User: The target is the bacterial protein ArsC, with this sequence: MKKVMFVCKRNSCRSQMAEGFARTLGEGKIVVTSSGLEASRVHPTAIQVMDEIGIDISNQTSDPLSNFQAEDYDAVISLCGCGVNLPEDWVIQEVFEDWQLDDPDGQPLETFHRVRDEIKVRVQALIDALS

The starting design is a 77-residue minibinder: SRKRRMRDFIRDLFHRTIDEVERLGYEDDEEKAVAIFDRVYERMRRAGAMRVSRRKVRRLRRRFRVYFRRFLHQLNQ

Where does it sit?

Reply: Its first and third helices cover a patch where target Val84, Val91, Ile92 and Phe96 lie among acidic side chains, including target Glu71, Asp74, Glu88, Asp89 and Glu94. All structures and mutation effects here are computed predictions, not measurements.

User: Call the best design so far the parent. In the first round, does K56M make it bind better?

Reply: No, predicted binding stays about the same. Binder Lys56, on helix 3, has no steady partner, and methionine only grazes target Glu94. The parent stays.

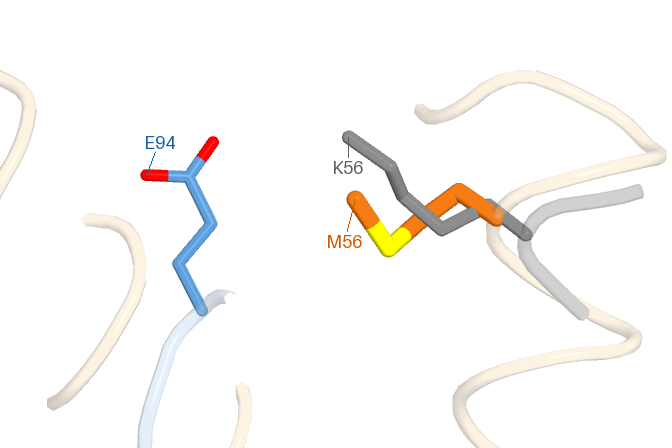
K56M beside target Glu94, with the old side chain gray, the new one orange and target residues blue. Dashes in these pictures mark polar contacts in a single prediction; only those that persist from model to model count as bonds in the text.

User: Does K3I improve complementarity at the interface?

Reply: No, predicted binding worsens. On helix 1, binder Lys3 forms a salt bridge with target Asp74 and hydrogen bonds to the backbone of target Glu71 and Tyr73. Isoleucine's side chain can do neither, but the variant cannot be placed reliably, so the cause is uncertain.

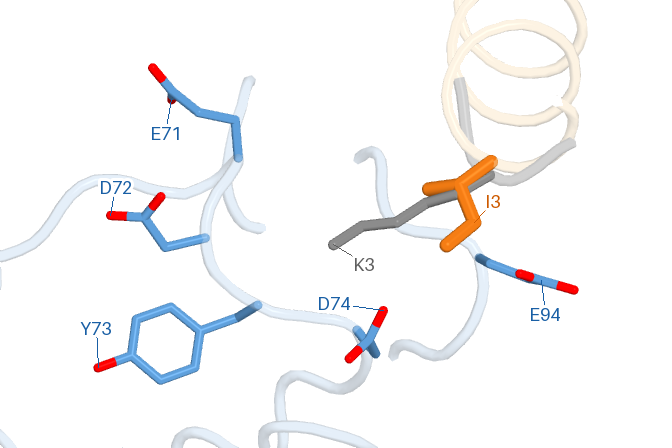
K3I near target Glu71, Tyr73 and Asp74.

User: Would Y67F with R69Y bind less well than the parent?

Reply: No, it is expected to bind about as well. On helix 3, binder Tyr67 hydrogen bonds to target Glu88 and lies against target Glu88, Val91 and Ile92. Phenylalanine, lacking the hydroxyl, keeps only the Glu88 packing, while binder position 69 remains marginal. That hydrogen bond seems dispensable in this pairing.

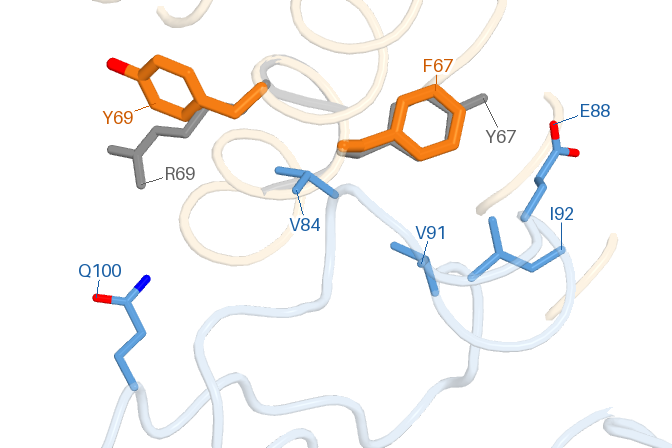
Y67F and R69Y with target Val84, Glu88, Val91 and Ile92.

User: Do F14E and R63V leave binding unchanged?

Reply: No, predicted binding falls sharply. Binder Phe14, on helix 1, brushes target Ile92, while binder Arg63, on helix 3, hydrogen bonds to the backbone of target Gln93, Glu94 and Phe96. A new glutamate may be unwelcome on this acidic surface, but the variant has no dependable placement, and neither mutation can be singled out.

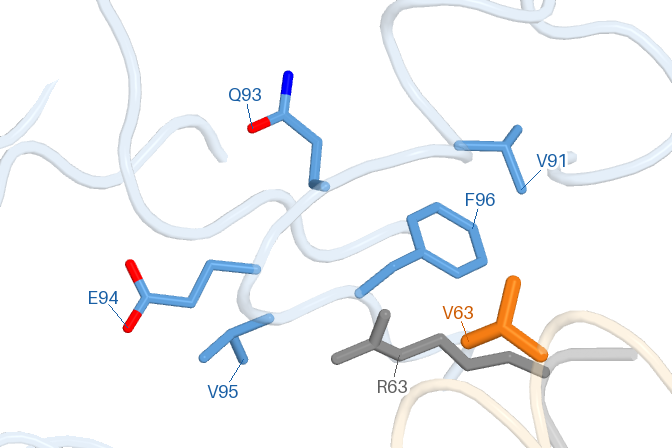
R63V near target Gln93, Glu94 and Phe96.

User: Briefly: R2N and binding?

Reply: Little predicted effect. Neither side chain engages the target steadily from the start of helix 1, though neighboring binder Lys3 loses its hydrogen bond to target Tyr73.

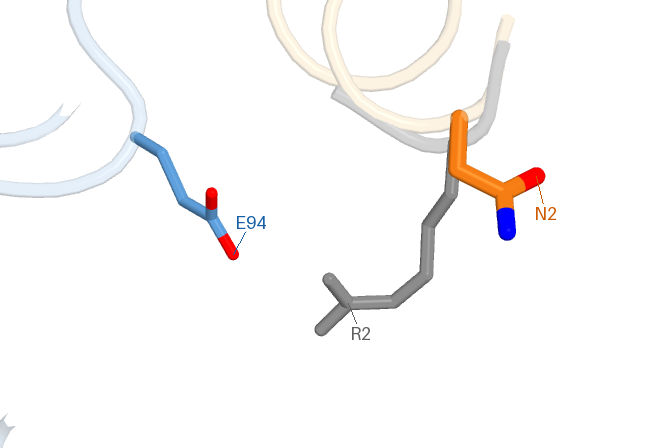
R2N with target Glu94.

User: Is R45K with A49G better, worse or the same as the parent?

Reply: About the same, as modelled. Binder positions 45, on helix 2, and 49, in a loop, make no lasting target contact before or after. Binder Lys3 loses both its hydrogen bonds to the target backbone without evident cost.

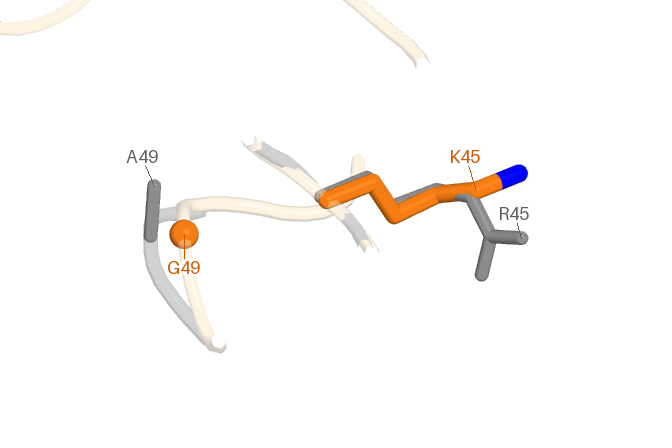
R45K and A49G, with no target residue close enough to draw.

User: Do K3L and I10R make the binder bind better?

Reply: No, it is predicted to bind worse, and its placement becomes uncertain. Leucine removes the charge that pairs with target Asp74, and arginine replaces binder Ile10, a hydrophobic helix 1 contact with target Ile92. Either could matter. The starting design remains the parent.

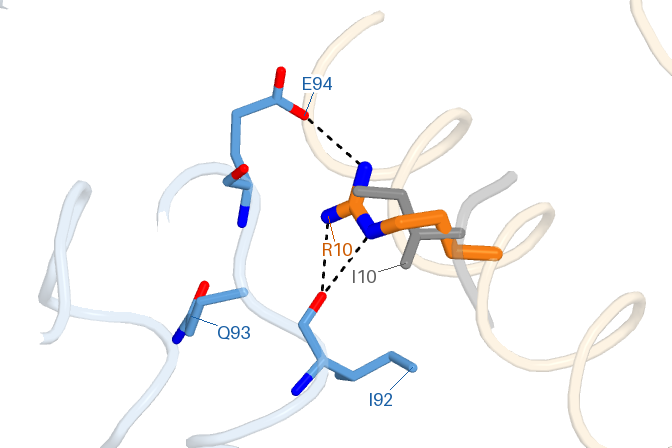
I10R near target Ile92, Gln93 and Glu94.

User: Does R63M improve complementarity?

Reply: Yes, predicted binding improves greatly. Methionine gives up arginine's backbone hydrogen bonds and its contact with target Val95, but still rests on target Phe96. Binder Arg59 now meets target Val95. A flexible, uncharged side chain may fit this partly hydrophobic spot more easily. This becomes the parent.

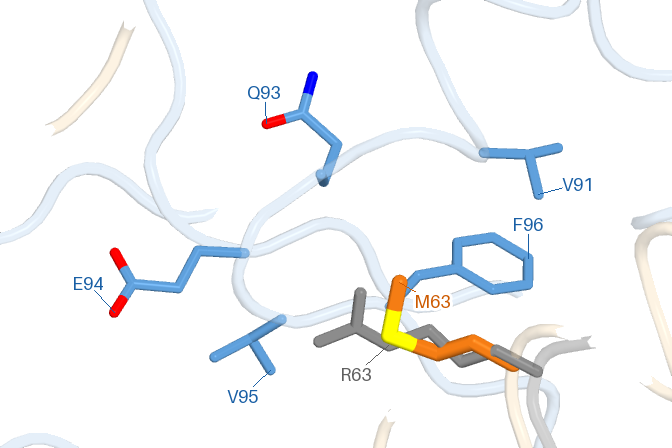
R63M with target Gln93, Glu94, Val95 and Phe96.

User: Would I36T with M63Q bind less well than that parent?

Reply: No, it is predicted to bind better. Binder Gln63 keeps the contact with target Phe96 and adds hydrogen bonds to the backbone of target Val91 and Gln93, although binder Arg59 leaves target Val95. Binder position 36, on helix 2, has no steady contact either way. The neutral amide is a plausible explanation, but it is not tested alone. Both mutations carry forward.

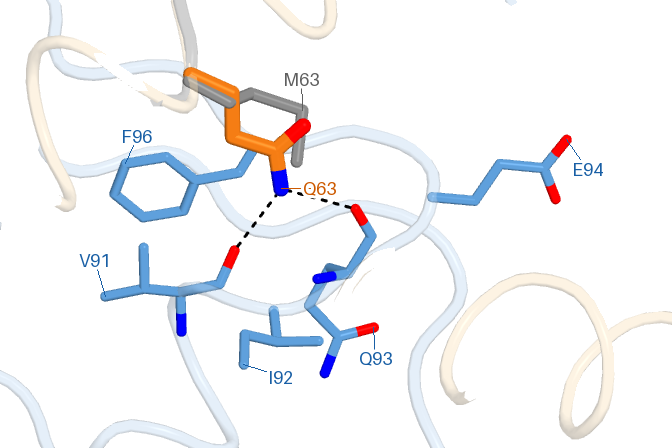
M63Q with target Val91, Gln93 and Phe96.

User: Do R7Y and Y67K leave binding unchanged?

Reply: No, computed binding drops steeply, leaving no trustworthy arrangement. In the parent, binder Arg7, on helix 1, lies against target Glu71 and Gln93, and binder Tyr67 covers target Val91 and Ile92. Losing that ring could be costly, though this round cannot separate the mutations.

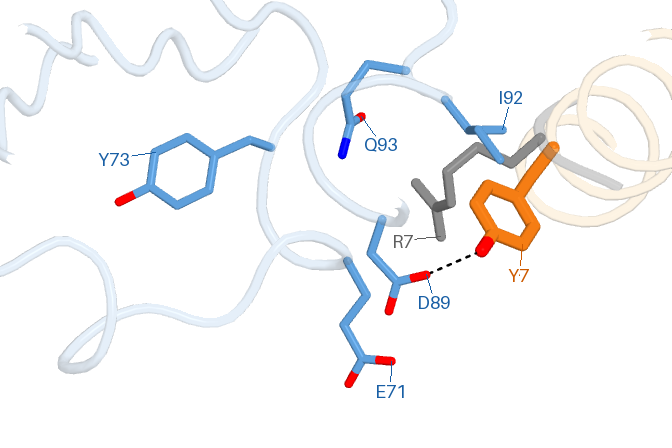
R7Y near target Glu71, Asp89 and Gln93.

User: Briefly: H73W and binding?

Reply: Essentially no predicted effect. Binder His73, late in helix 3, contacts target Val84 and hydrogen bonds to target Asn85. Tryptophan only skims both, suggesting these contacts contribute little.

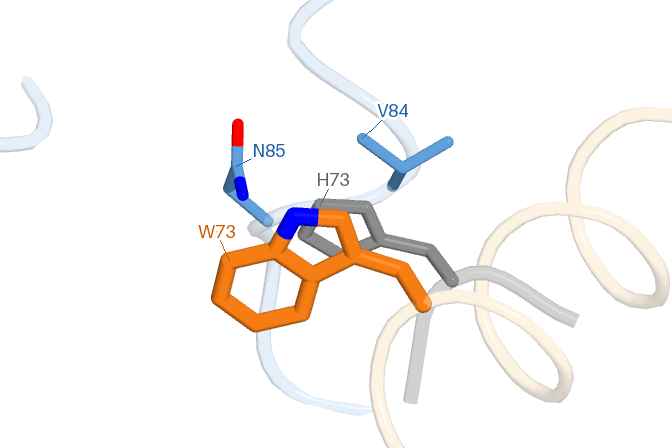
H73W beside target Val84 and Asn85.

User: Is Q63F better, worse or the same as the parent?

Reply: Far worse, by prediction. Phenylalanine presses against target Val91, Ile92 and Phe96 but loses glutamine's hydrogen bonds. Binder Tyr67 also leaves target Val91, while binder Phe14 gains contact with target Ile92. The rigid ring may be too bulky here, despite its hydrophobic neighbors.

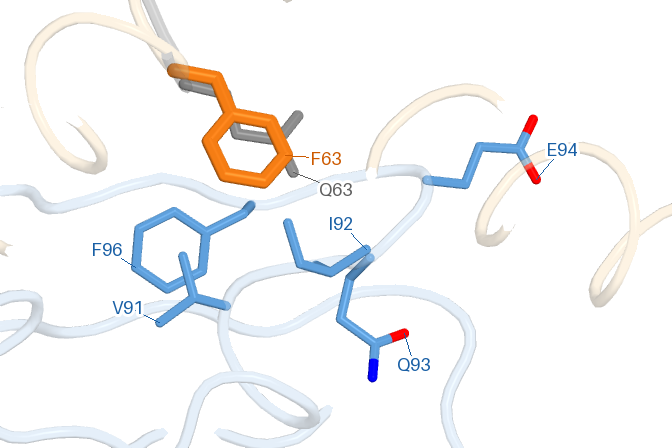
Q63F among target Val91, Ile92 and Phe96.

User: Does I10K strengthen binding?

Reply: No, modelled binding is much worse. Lysine still touches target Ile92 and adds a hydrogen bond to the backbone of target Gln93. However, binder Gln63 loses its bond to target Val91, and binder Met6 and Arg7 lose contact with target Glu94 and Glu71, respectively. A charge at this hydrophobic contact probably unsettles its surroundings.

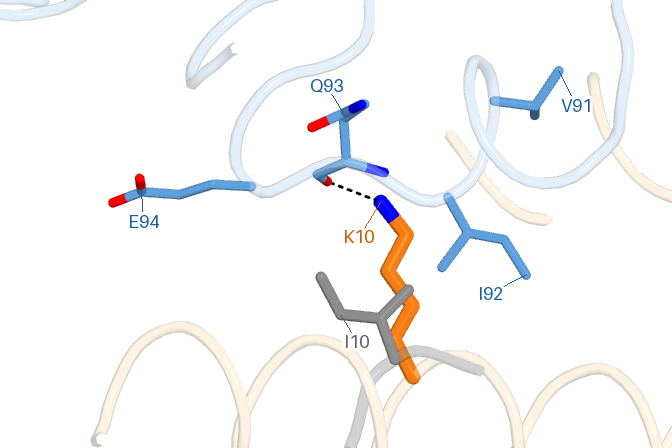
I10K with target Val91, Ile92 and Gln93.

User: Do F14P and R69Q improve the fit?

Reply: No, predicted binding worsens greatly. Proline contacts target Ile92 more fully than phenylalanine does, and binder position 69 stays peripheral, but binder Lys3, Met6 and Arg7 all lose contacts. Proline lacks a backbone amide hydrogen and may distort helix 1, though its effect is not isolated.

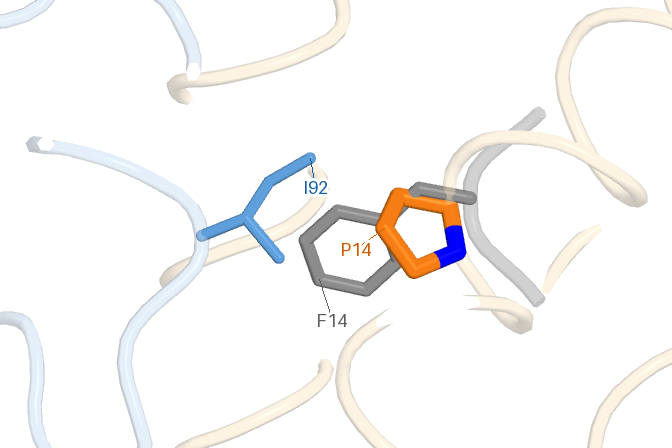
F14P beside target Ile92.

User: Would K3G bind less well than the parent?

Reply: No, about as well in the prediction. Glycine loses the salt bridge to target Asp74 and merely brushes target Glu94. That bridge appears optional in this parent, so lost charge alone may not explain the earlier K3I result.

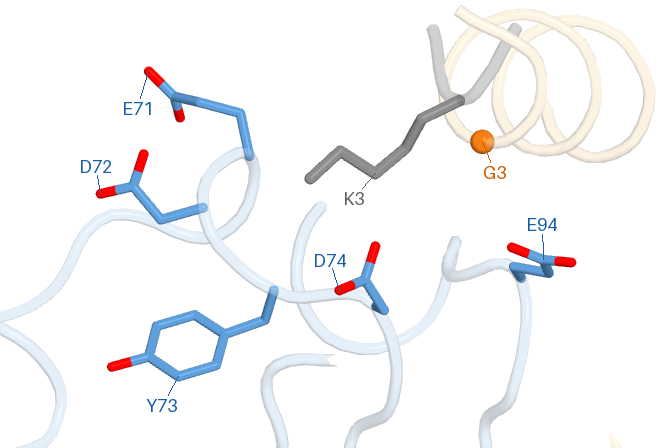
K3G near target Glu71, Asp74 and Glu94.

User: Does H73V leave binding unchanged?

Reply: Yes, predicted binding is about unchanged. Valine stays against target Val84 without the hydrogen bond to target Asn85, again suggesting a tolerant position.

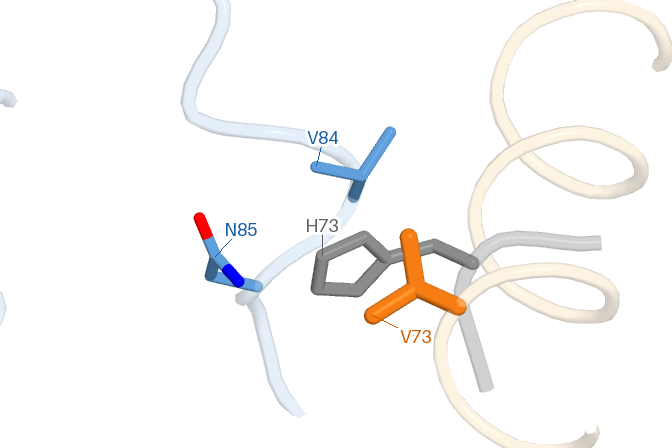
H73V beside target Val84 and Asn85.

User: Briefly: what do R16E and K56M do to binding?

Reply: Little, as computed. Binder position 16, on helix 1, has no steady partner in either form. In this parent, binder Lys56 forms a salt bridge with target Glu94, and methionine replaces it with packing, apparently an even trade.

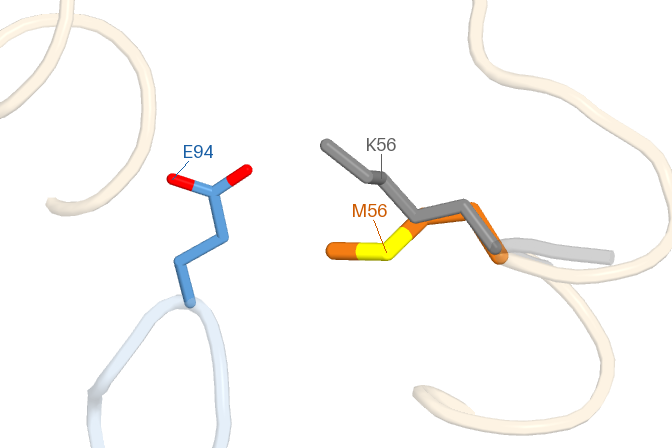
K56M beside target Glu94.

User: Is Q63L with R69L better, worse or the same?

Reply: Worse, by prediction. Binder Leu63 still meets target Phe96, but its side chain cannot hydrogen bond, and binder Val66 and Tyr67 lose contact with target Phe96 and Val91, respectively. Binder position 69 hardly reaches the target, so poorer fit around 63 is a plausible but unproven cause.

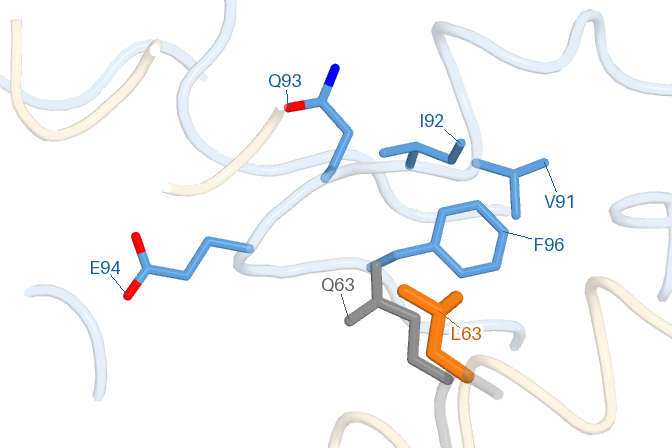
Q63L with target Val91, Gln93 and Phe96.

User: Do R7Y and Q63I make the binder bind better?

Reply: No, predicted binding stays about the same. Binder Tyr7 trades arginine's contacts for packing against target Asp89 and Ile92 and a hydrogen bond to that aspartate, which loses its salt bridge with binder Arg11. Binder Ile63 lies against target Val91 and Phe96 without glutamine's hydrogen bonds. Gains may offset losses. Tolerance of R7Y here also hints that Y67K drives the earlier drop.

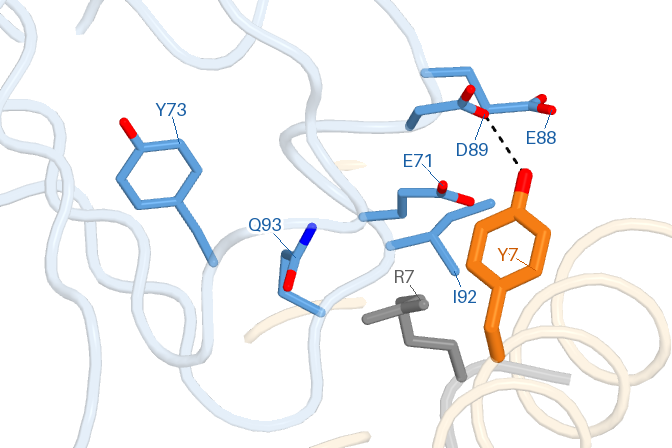
R7Y with target Glu71, Asp89 and Ile92.

User: Which design is best overall?

Reply: The one carrying I36T and R63Q relative to the start, with far better predicted binding and a confidently modelled interface: SRKRRMRDFIRDLFHRTIDEVERLGYEDDEEKAVATFDRVYERMRRAGAMRVSRRKVRRLRRQFRVYFRRFLHQLNQ

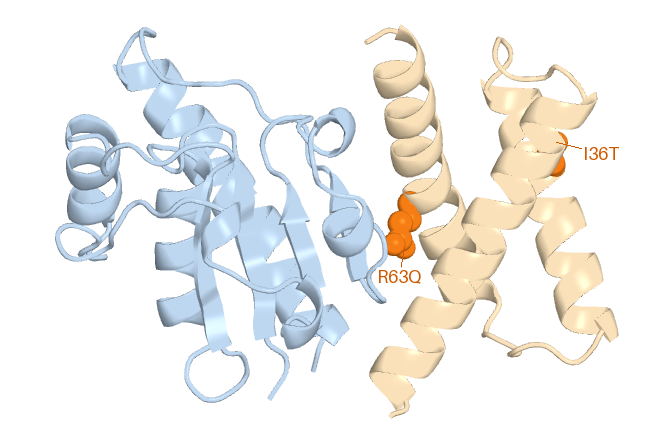
The final complex, with the target pale blue, the binder pale orange and the side chains changed by I36T and R63Q as orange spheres.

User: What does this target want from a binder?

Reply: The predictions favor an uncharged, medium-sized side chain at binder position 63, resting on target Phe96. Glutamine, which also hydrogen bonds to the target backbone, features in the best design. Methionine far outperforms arginine, and isoleucine holds level with glutamine when paired with R7Y.

They also favor keeping hydrophobic binder Ile10 against target Ile92, and probably an aromatic ring at binder position 67. Binder Arg11, His15 and Arg70 meet target Glu88 or Asp89, and binder Val66 meets target Phe96, but none is tested by mutation. Binder positions 56 and 73 appear tolerant.

The clearest things to avoid in the binder are phenylalanine or arginine at 63, positive charge at 10 and isoleucine at 3. Proline or glutamate at 14, lysine at 67, and valine or leucine at 63 are also suspect, though each appears only alongside another mutation.